# Shaping a nanobody against a phytoplasma DUF2963 protein

The target is a DUF2963 domain-containing protein from Candidatus Phytoplasma sp. AldY-WA1.

Target sequence: MKFKKHTRKHGYKIIEEYNSNNQLIKQTTYYTDDKTIWYITEYNEHGKLIKETTYNFDGTINCIKEFNEDKKIIKKTCYYFNYKTI

Starting nanobody, numbered sequentially: QVQLVESGGGLVQAGGSLRLSCAASGRTSSIYAMGWFRQAPGKEREFVAAINLSRGNTYYADSVKGRFTISRDNAKNTVYLQMNSLKPEDTAVYYCAAYAESEDGRYSGPLEYWGQGTQVTVSS

In silico complex, binder last:
Amino acid sequence: MKFKKHTRKHGYKIIEEYNSNNQLIKQTTYYTDDKTIWYITEYNEHGKLIKETTYNFDGTINCIKEFNEDKKIIKKTCYYFNYKTI
Amino acid sequence: QVQLVESGGGLVQAGGSLRLSCAASGRTSSIYAMGWFRQAPGKEREFVAAINLSRGNTYYADSVKGRFTISRDNAKNTVYLQMNSLKPEDTAVYYCAAYAESEDGRYSGPLEYWGQGTQVTVSS
Repeated sequence: MKFKKHTRKHGYKIIEEYNSNNQLIKQTTYYTDDKTIWYITEYNEHGKLIKETTYNFDGTINCIKEFNEDKKIIKKTCYYFNYKTI
Repeated sequence: QVQLVESGGGLVQAGGSLRLSCAASGRTSSIYAMGWFRQAPGKEREFVAAINLSRGNTYYADSVKGRFTISRDNAKNTVYLQMNSLKPEDTAVYYCAAYAESEDGRYSGPLEYWGQGTQVTVSS
């Protein structure tokens, strides 16, 4: 059964998602306004970080990072253009 | 490893203007965004304005759009908040924040740094 928990770590609002095996697969961390998504981390079935998505204050994606098993960045995609102003 | 120093707060009449400054020092090369939050007595801290440092894209809370302008000085790692047409509702402690990417080979998450806050009081 897939499952969400609301929690707080180091003063930040966090929503954790777990798979049916009670393994953490996704963590959403909010900016200090407790309303705007700051970043999302995703984990594989072995508990290893595989992806981070960082968001701008308007909810658009800033950067996506992918990681190897040693938490080293193996791919980084950043959206340096403002797609909404036109 | 980042220090933020705010200045420019004070007492001003309604309709007046103030300019806040926030100077970043330390390991500033990883900072990708800076911004301003405010907290009035008895209220939660709220977002005011932010700027992406690589492109200059700006973001504003609806309550300040058209009255406040965030800008930066690339030579000094300083951001400014120009506050025009001030209202008593703008009275708050204003905090500078900075957002940095982890630069190490091992991921530790993005980092958030805060200044000490500067008081802005708008009298009617």

All structures and binding effects here are computational predictions, with no experimental measurement behind them.

## 1. Y59->V/E103->D

Binder Y59 in CDR2 rests against target N56, F57 and D58, while E103 in CDR3 has no steady partner. The mutant ranks higher than the start and becomes the reference. Valine keeps F57 and D58, and D103 remains free. Binder Y32 gains a hydrogen bond to target Y31, although E101 loses its salt bridge to target K76. A compact side chain may suffice beside F57, but neither substitution is isolated.

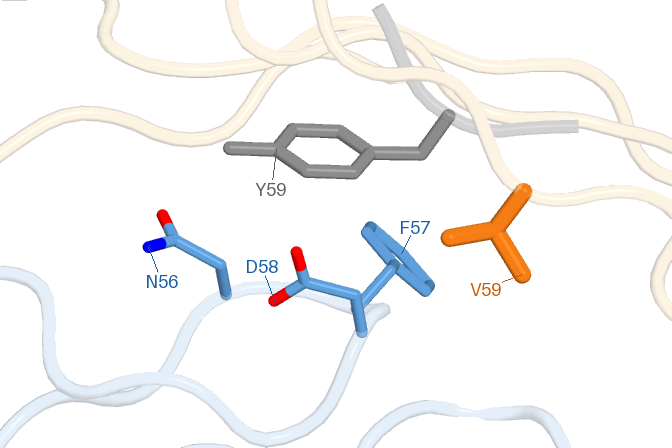
Y59->V beside target N56, F57 and D58, with the old side chain gray, the new one orange and target residues blue. The close-ups each come from a single predicted structure, whose polar contacts are dashed; the description keeps to bonds found in a majority of the models.

## 2. Y32->F/Y107->K/E112->Y

Binder Y32 in CDR1 hydrogen-bonds to target Y31 and W38 and lies against T54 and N62. In CDR3, Y107 meets target L49, E52, F67 and K71, and E112 hydrogen-bonds to target Y12 and T32. This combination ranks far lower, with no reliable binding mode. Removing several hydrogen-bonding groups at once is a plausible cause.

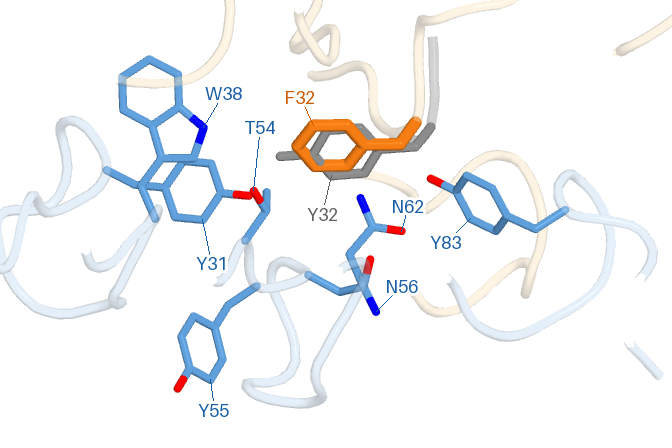
Y32->F near target Y31, W38, T54 and N62.

## 3. Y99->F

Binder Y99 in CDR3 sits among the target aromatics Y31, W38 and F57. Removing its hydroxyl sends the design far lower. Phenylalanine keeps the same neighbors, while binder E112 loses its hydrogen bond to target T32. The hydroxyl may help organize this region.

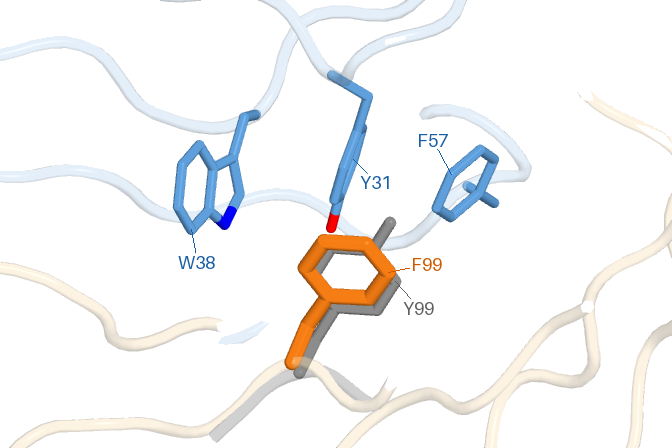
Y99->F with target Y31, W38 and F57.

## 4. N52->V/Y99->K/Y107->I

Binder N52 in CDR2 hydrogen-bonds to target N56, Y99 occupies the aromatic cluster, and Y107 covers the patch around target F67. The mutant ranks far lower and cannot be placed with confidence. Lysine probably suits the cluster poorly, though the other substitutions also discard contact-making groups.

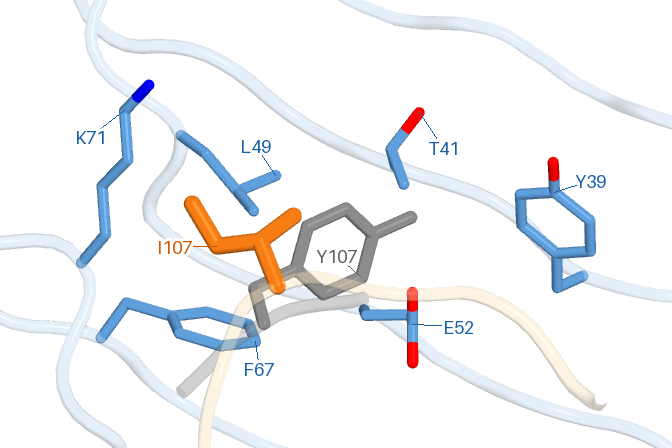
Y107->I near target L49, E52, F67 and K71.

## 5. L111->M

Binder L111 in CDR3 only grazes target W38. With methionine the rank is about the same, and the reference stands. M111 is equally peripheral, suggesting that a similar flexible, nonpolar side chain changes little here.

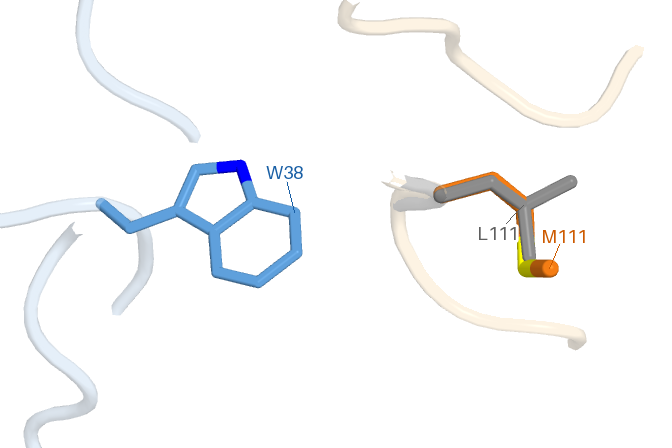
L111->M beside target W38.

## 6. S54->H

Binder S54 in CDR2 touches target Y80. Histidine ranks higher and is carried forward. It reaches both Y80 and F81, and binder R55 gains a hydrogen bond to target T60. The imidazole ring probably offers these aromatics a better surface than serine does.

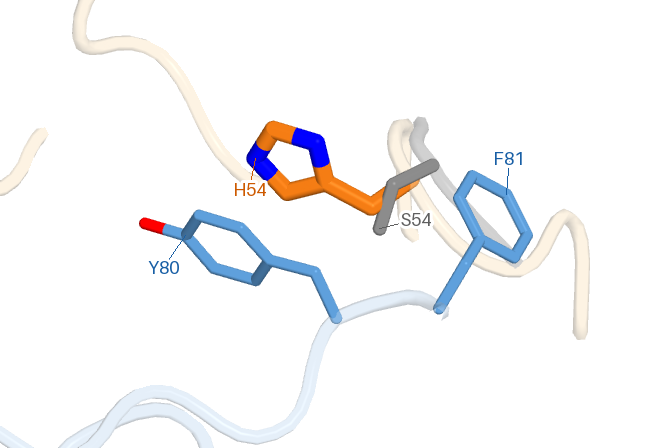
S54->H beside target Y80 and F81.

## 7. N57->S/R106->S/S108->G

Binder N57 in CDR2 hydrogen-bonds to target D58. In CDR3, R106 brushes target K71 and S108 has no stable contact. The mutant ranks higher, and all three substitutions enter the reference.

S57 and S106 touch their neighbors only lightly, and G108 skims target Y39, T41 and E52. Binder G105 gains a backbone hydrogen bond with target K71 and P110 reaches target T54, while Y107 leaves target L49 and E52. Glycine's flexibility and less positive charge near K71 may help the loop settle, but their contributions cannot be separated.

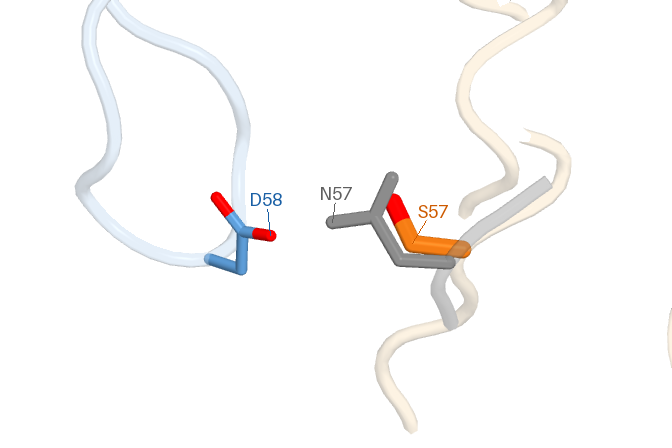
N57->S beside target D58.

## 8. G105->Q

Binder G105 pairs with target K71 through a backbone hydrogen bond. Glutamine leaves the ranking essentially level and is not kept. That bond disappears as Q105 skims target K71, K72 and I73, but binder Y107 regains target L49, perhaps compensating.

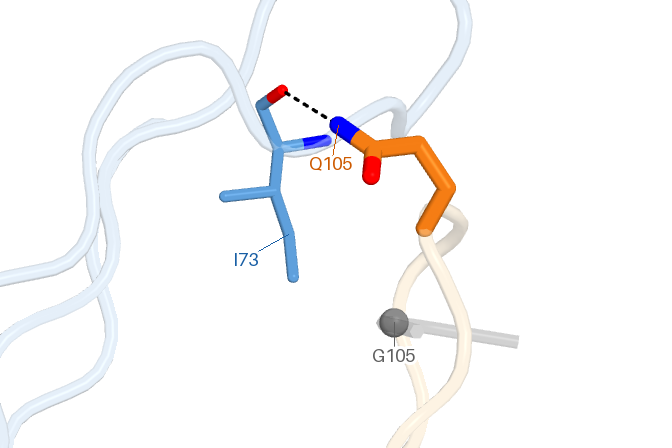
G105->Q near target I73, with the old binder laid onto the new pose.

## 9. H54->N/V59->Y

In the reference, binder H54 leans on target Y80, and V59 on target F57 and D58. The pair ranks far lower. N54 touches Y80 and F81, Y59 keeps only F57, and binder Y32 slips off target T54. The outcome agrees with the earlier gains from histidine and valine, without showing which matters more.

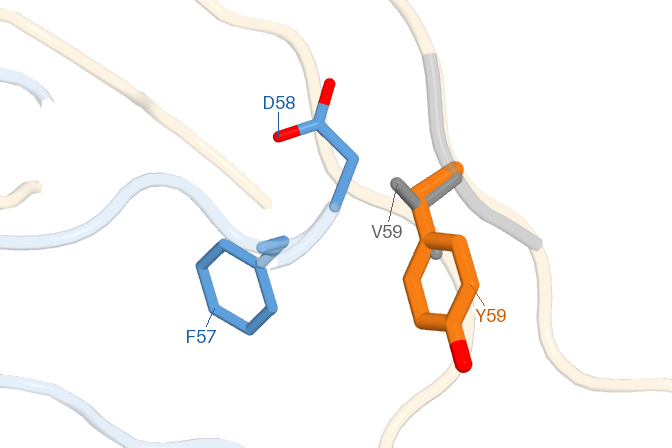
V59->Y beside target F57 and D58.

## 10. Y32->S/H54->W/P110->Q

Binder Y32 bonds to target Y31 and W38, H54 meets target Y80, and P110 in CDR3 lies against target W38, Y39 and T54. The result ranks far lower, and its placement is uncertain. Losing both the tyrosine ring and proline's rigidity could loosen the fit around W38, and tryptophan may add crowding.

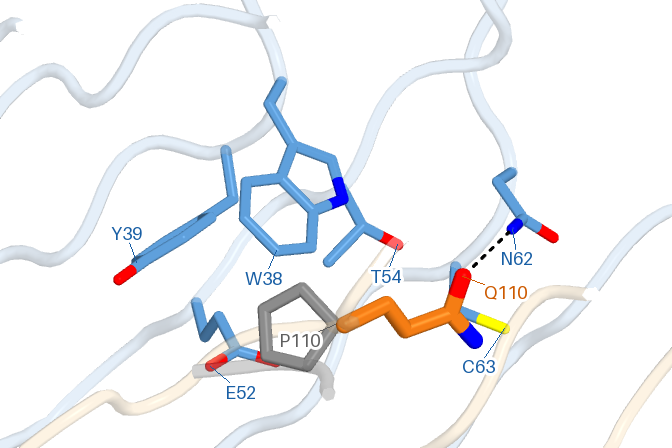
P110->Q near target W38, Y39, E52 and T54.

## 11. D103->N/L111->P

Binder D103 and L111 make only glancing contact with target I73 and W38, respectively. The mutant falls far lower, with no dependable pose. Such faint contacts do not explain the drop, but a second proline directly after P110 may distort CDR3.

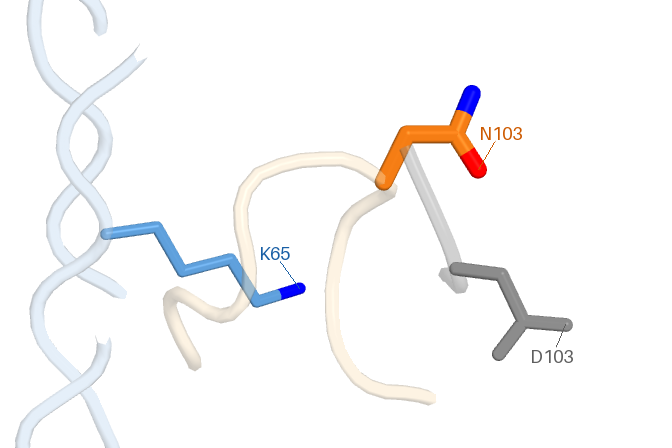
D103->N near target K65, with the mutant laid onto the reference pose.

## 12. Y32->E/L111->F

Binder Y32 spans target Y31, W38, T54 and N62, while L111 lies at the edge of W38. Replacing both ranks far lower and leaves the complex poorly defined. Glutamate puts a charge where a ring sat, a likely cost, though the bulkier F111 may contribute.

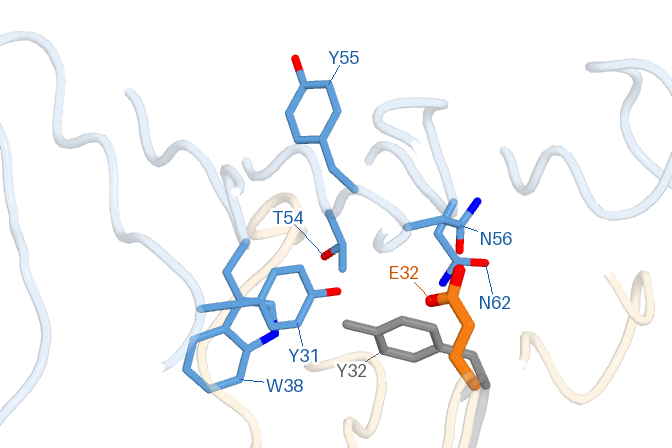
Y32->E near target Y31, W38, T54 and N62, overlaid on the reference pose.

## 13. Y99->F

This substitution returns in the updated reference, where binder Y99 still meets target Y31, W38 and F57. Again it ranks far lower. The ring contacts survive and binder S57 gains a bond to target D58, but binder Y32 loses target T54. The hydroxyl evidently matters in both backgrounds, although the contacts reveal no shared mechanism.

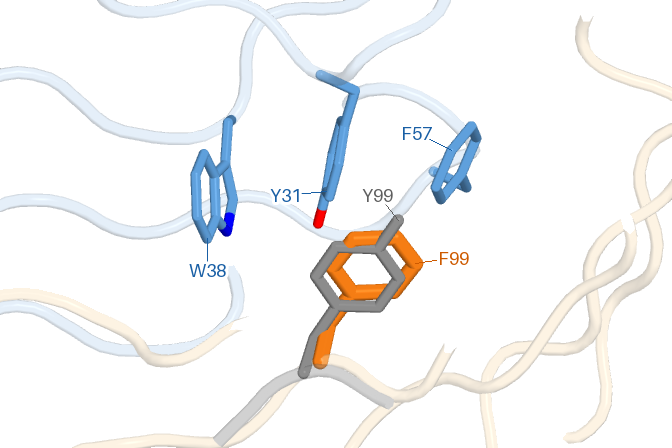
Y99->F among target Y31, W38 and F57.

## 14. N52->H/Y99->T/G105->N

Binder N52 bonds to target N56, Y99 fills the aromatic cluster, and G105 pairs with the backbone of target K71. Together the substitutions rank far lower and yield no trustworthy pose. Threonine is probably too short to stand in for Y99, though it is not tested alone.

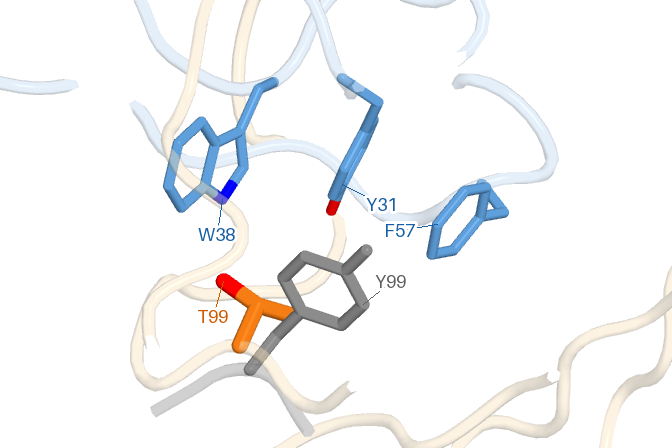
Y99->T near target Y31, W38 and F57, overlaid on the reference pose.

## 15. Y32->H/N52->L

Binder Y32 hydrogen-bonds to target Y31 and W38, and N52 to target N56. This mutant ranks far lower. H32 bonds to target N62 instead and loses Y31, W38 and T54, while L52 touches N56 without a hydrogen bond. Histidine seems to lack tyrosine's reach, and leucine has no polar group to offer.

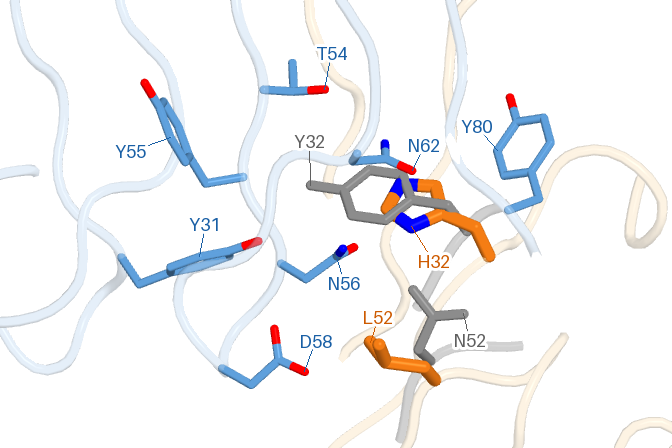
Y32->H/N52->L near target Y31, T54, N56 and N62.

## 16. D103->F/P110->V/L111->I

Binder P110 nestles against target W38, Y39 and T54, whereas D103 and L111 are marginal contacts. The more hydrophobic loop ranks far lower, with no convincing placement. Adjacent beta-branched residues may fail to reproduce the backbone shape that proline sets.

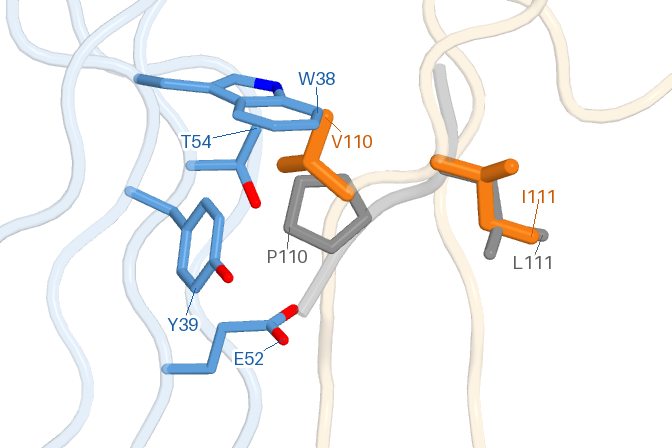
P110->V/L111->I near target W38, Y39, E52 and T54, overlaid on the reference pose.

## 17. Y99->W/D103->E/E112->D

Binder Y99 sits in the aromatic cluster, D103 brushes target I73, and E112 bonds to target Y12 and T32. The mutant ranks far lower, and no clear binding mode emerges. Each substitution preserves chemical class but alters size: tryptophan may crowd the cluster, and aspartate may fall short of its partners.

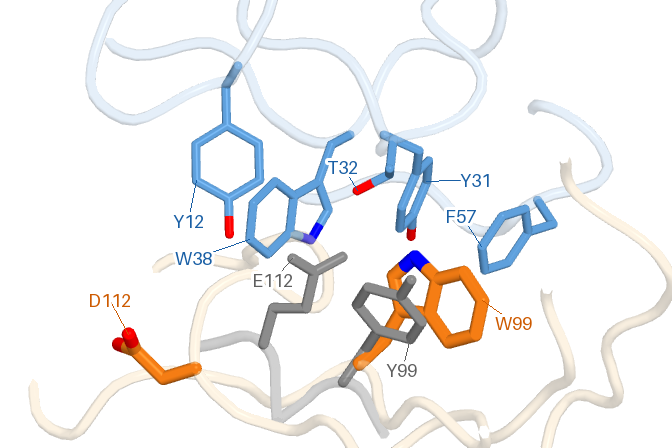
Y99->W/E112->D near target Y12, Y31, T32, W38 and F57, overlaid on the reference pose.

## 18. H54->N/R55->P/S106->Q

Binder H54 touches target Y80, and S106 grazes target K71. R55 in CDR2 bonds to target T60 and the Y79 backbone and lies along Y83. The design ranks far lower. N54 meets Y80 and F81 and Q106 rests on K71, but P55 has no lasting contact. Losing arginine's reach probably hurts, though N54 also appears in the unfavorable mutant 9.

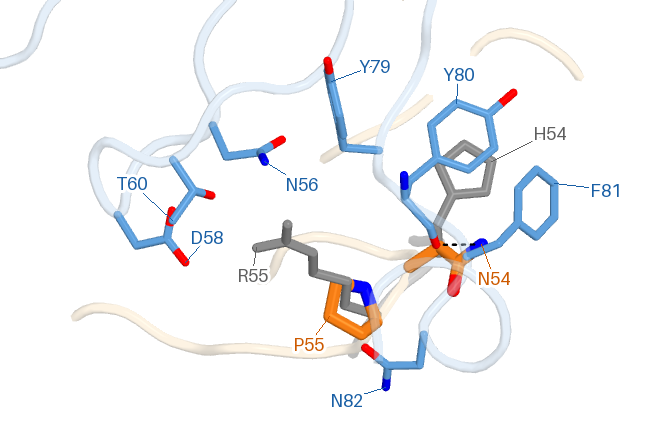
H54->N/R55->P near target T60, Y79, Y80 and F81.

## 19. Y32->L/Y99->F

Binder Y32 and Y99 both contact target Y31 and W38. Replacing them ranks far lower, without a reliable pose. Y99->F is already costly alone, so leucine's own effect remains unknown.

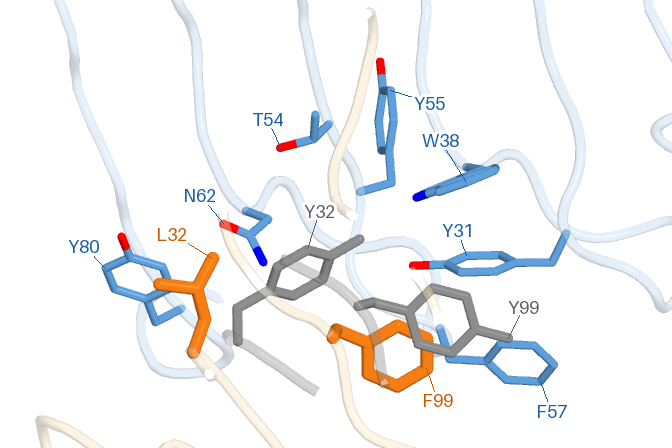
Y32->L/Y99->F near target Y31, W38, T54 and F57.

## What the predictions favor

The best design is mutant 7, carrying S54->H/N57->S/Y59->V/E103->D/R106->S/S108->G. It ranks far higher than the start, with a confidently predicted interface.

Its sequence: QVQLVESGGGLVQAGGSLRLSCAASGRTSSIYAMGWFRQAPGKEREFVAAINLHRGSTVYADSVKGRFTISRDNAKNTVYLQMNSLKPEDTAVYYCAAYAESDDGSYGGPLEYWGQGTQVTVSS

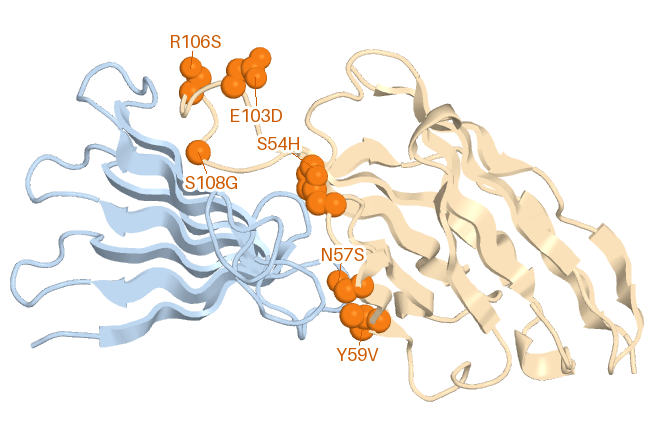
The final complex, with the target pale blue, the binder pale orange and side chains that differ from the start as orange spheres.

The predictions favor tyrosines at binder positions 32 and 99, around target Y31 and W38. The case is firmest at 99, where even phenylalanine falls short. Rigid P110 against target W38 and Y39, and E112 reaching target Y12 and T32, also appear worth keeping, although they, like Y32, are only changed in combination.

Target F57 is covered by nonpolar binder residues F37, F47, A50 and V59. Nearby, the models favor histidine at 54 against target Y80, with asparagine at 52 and arginine at 55 supplying hydrogen bonds. In CDR3, acidic E101 and D104 pair with target K65 and K72, and small residues at 106 and 108 accompany a higher rank.

The predictions argue against stripping hydrogen-bonding groups from the central contacts, resizing them, or shifting proline and adding bulk around binder positions 110 and 111. The gains come from changes around that core, leaving the core residues themselves in place.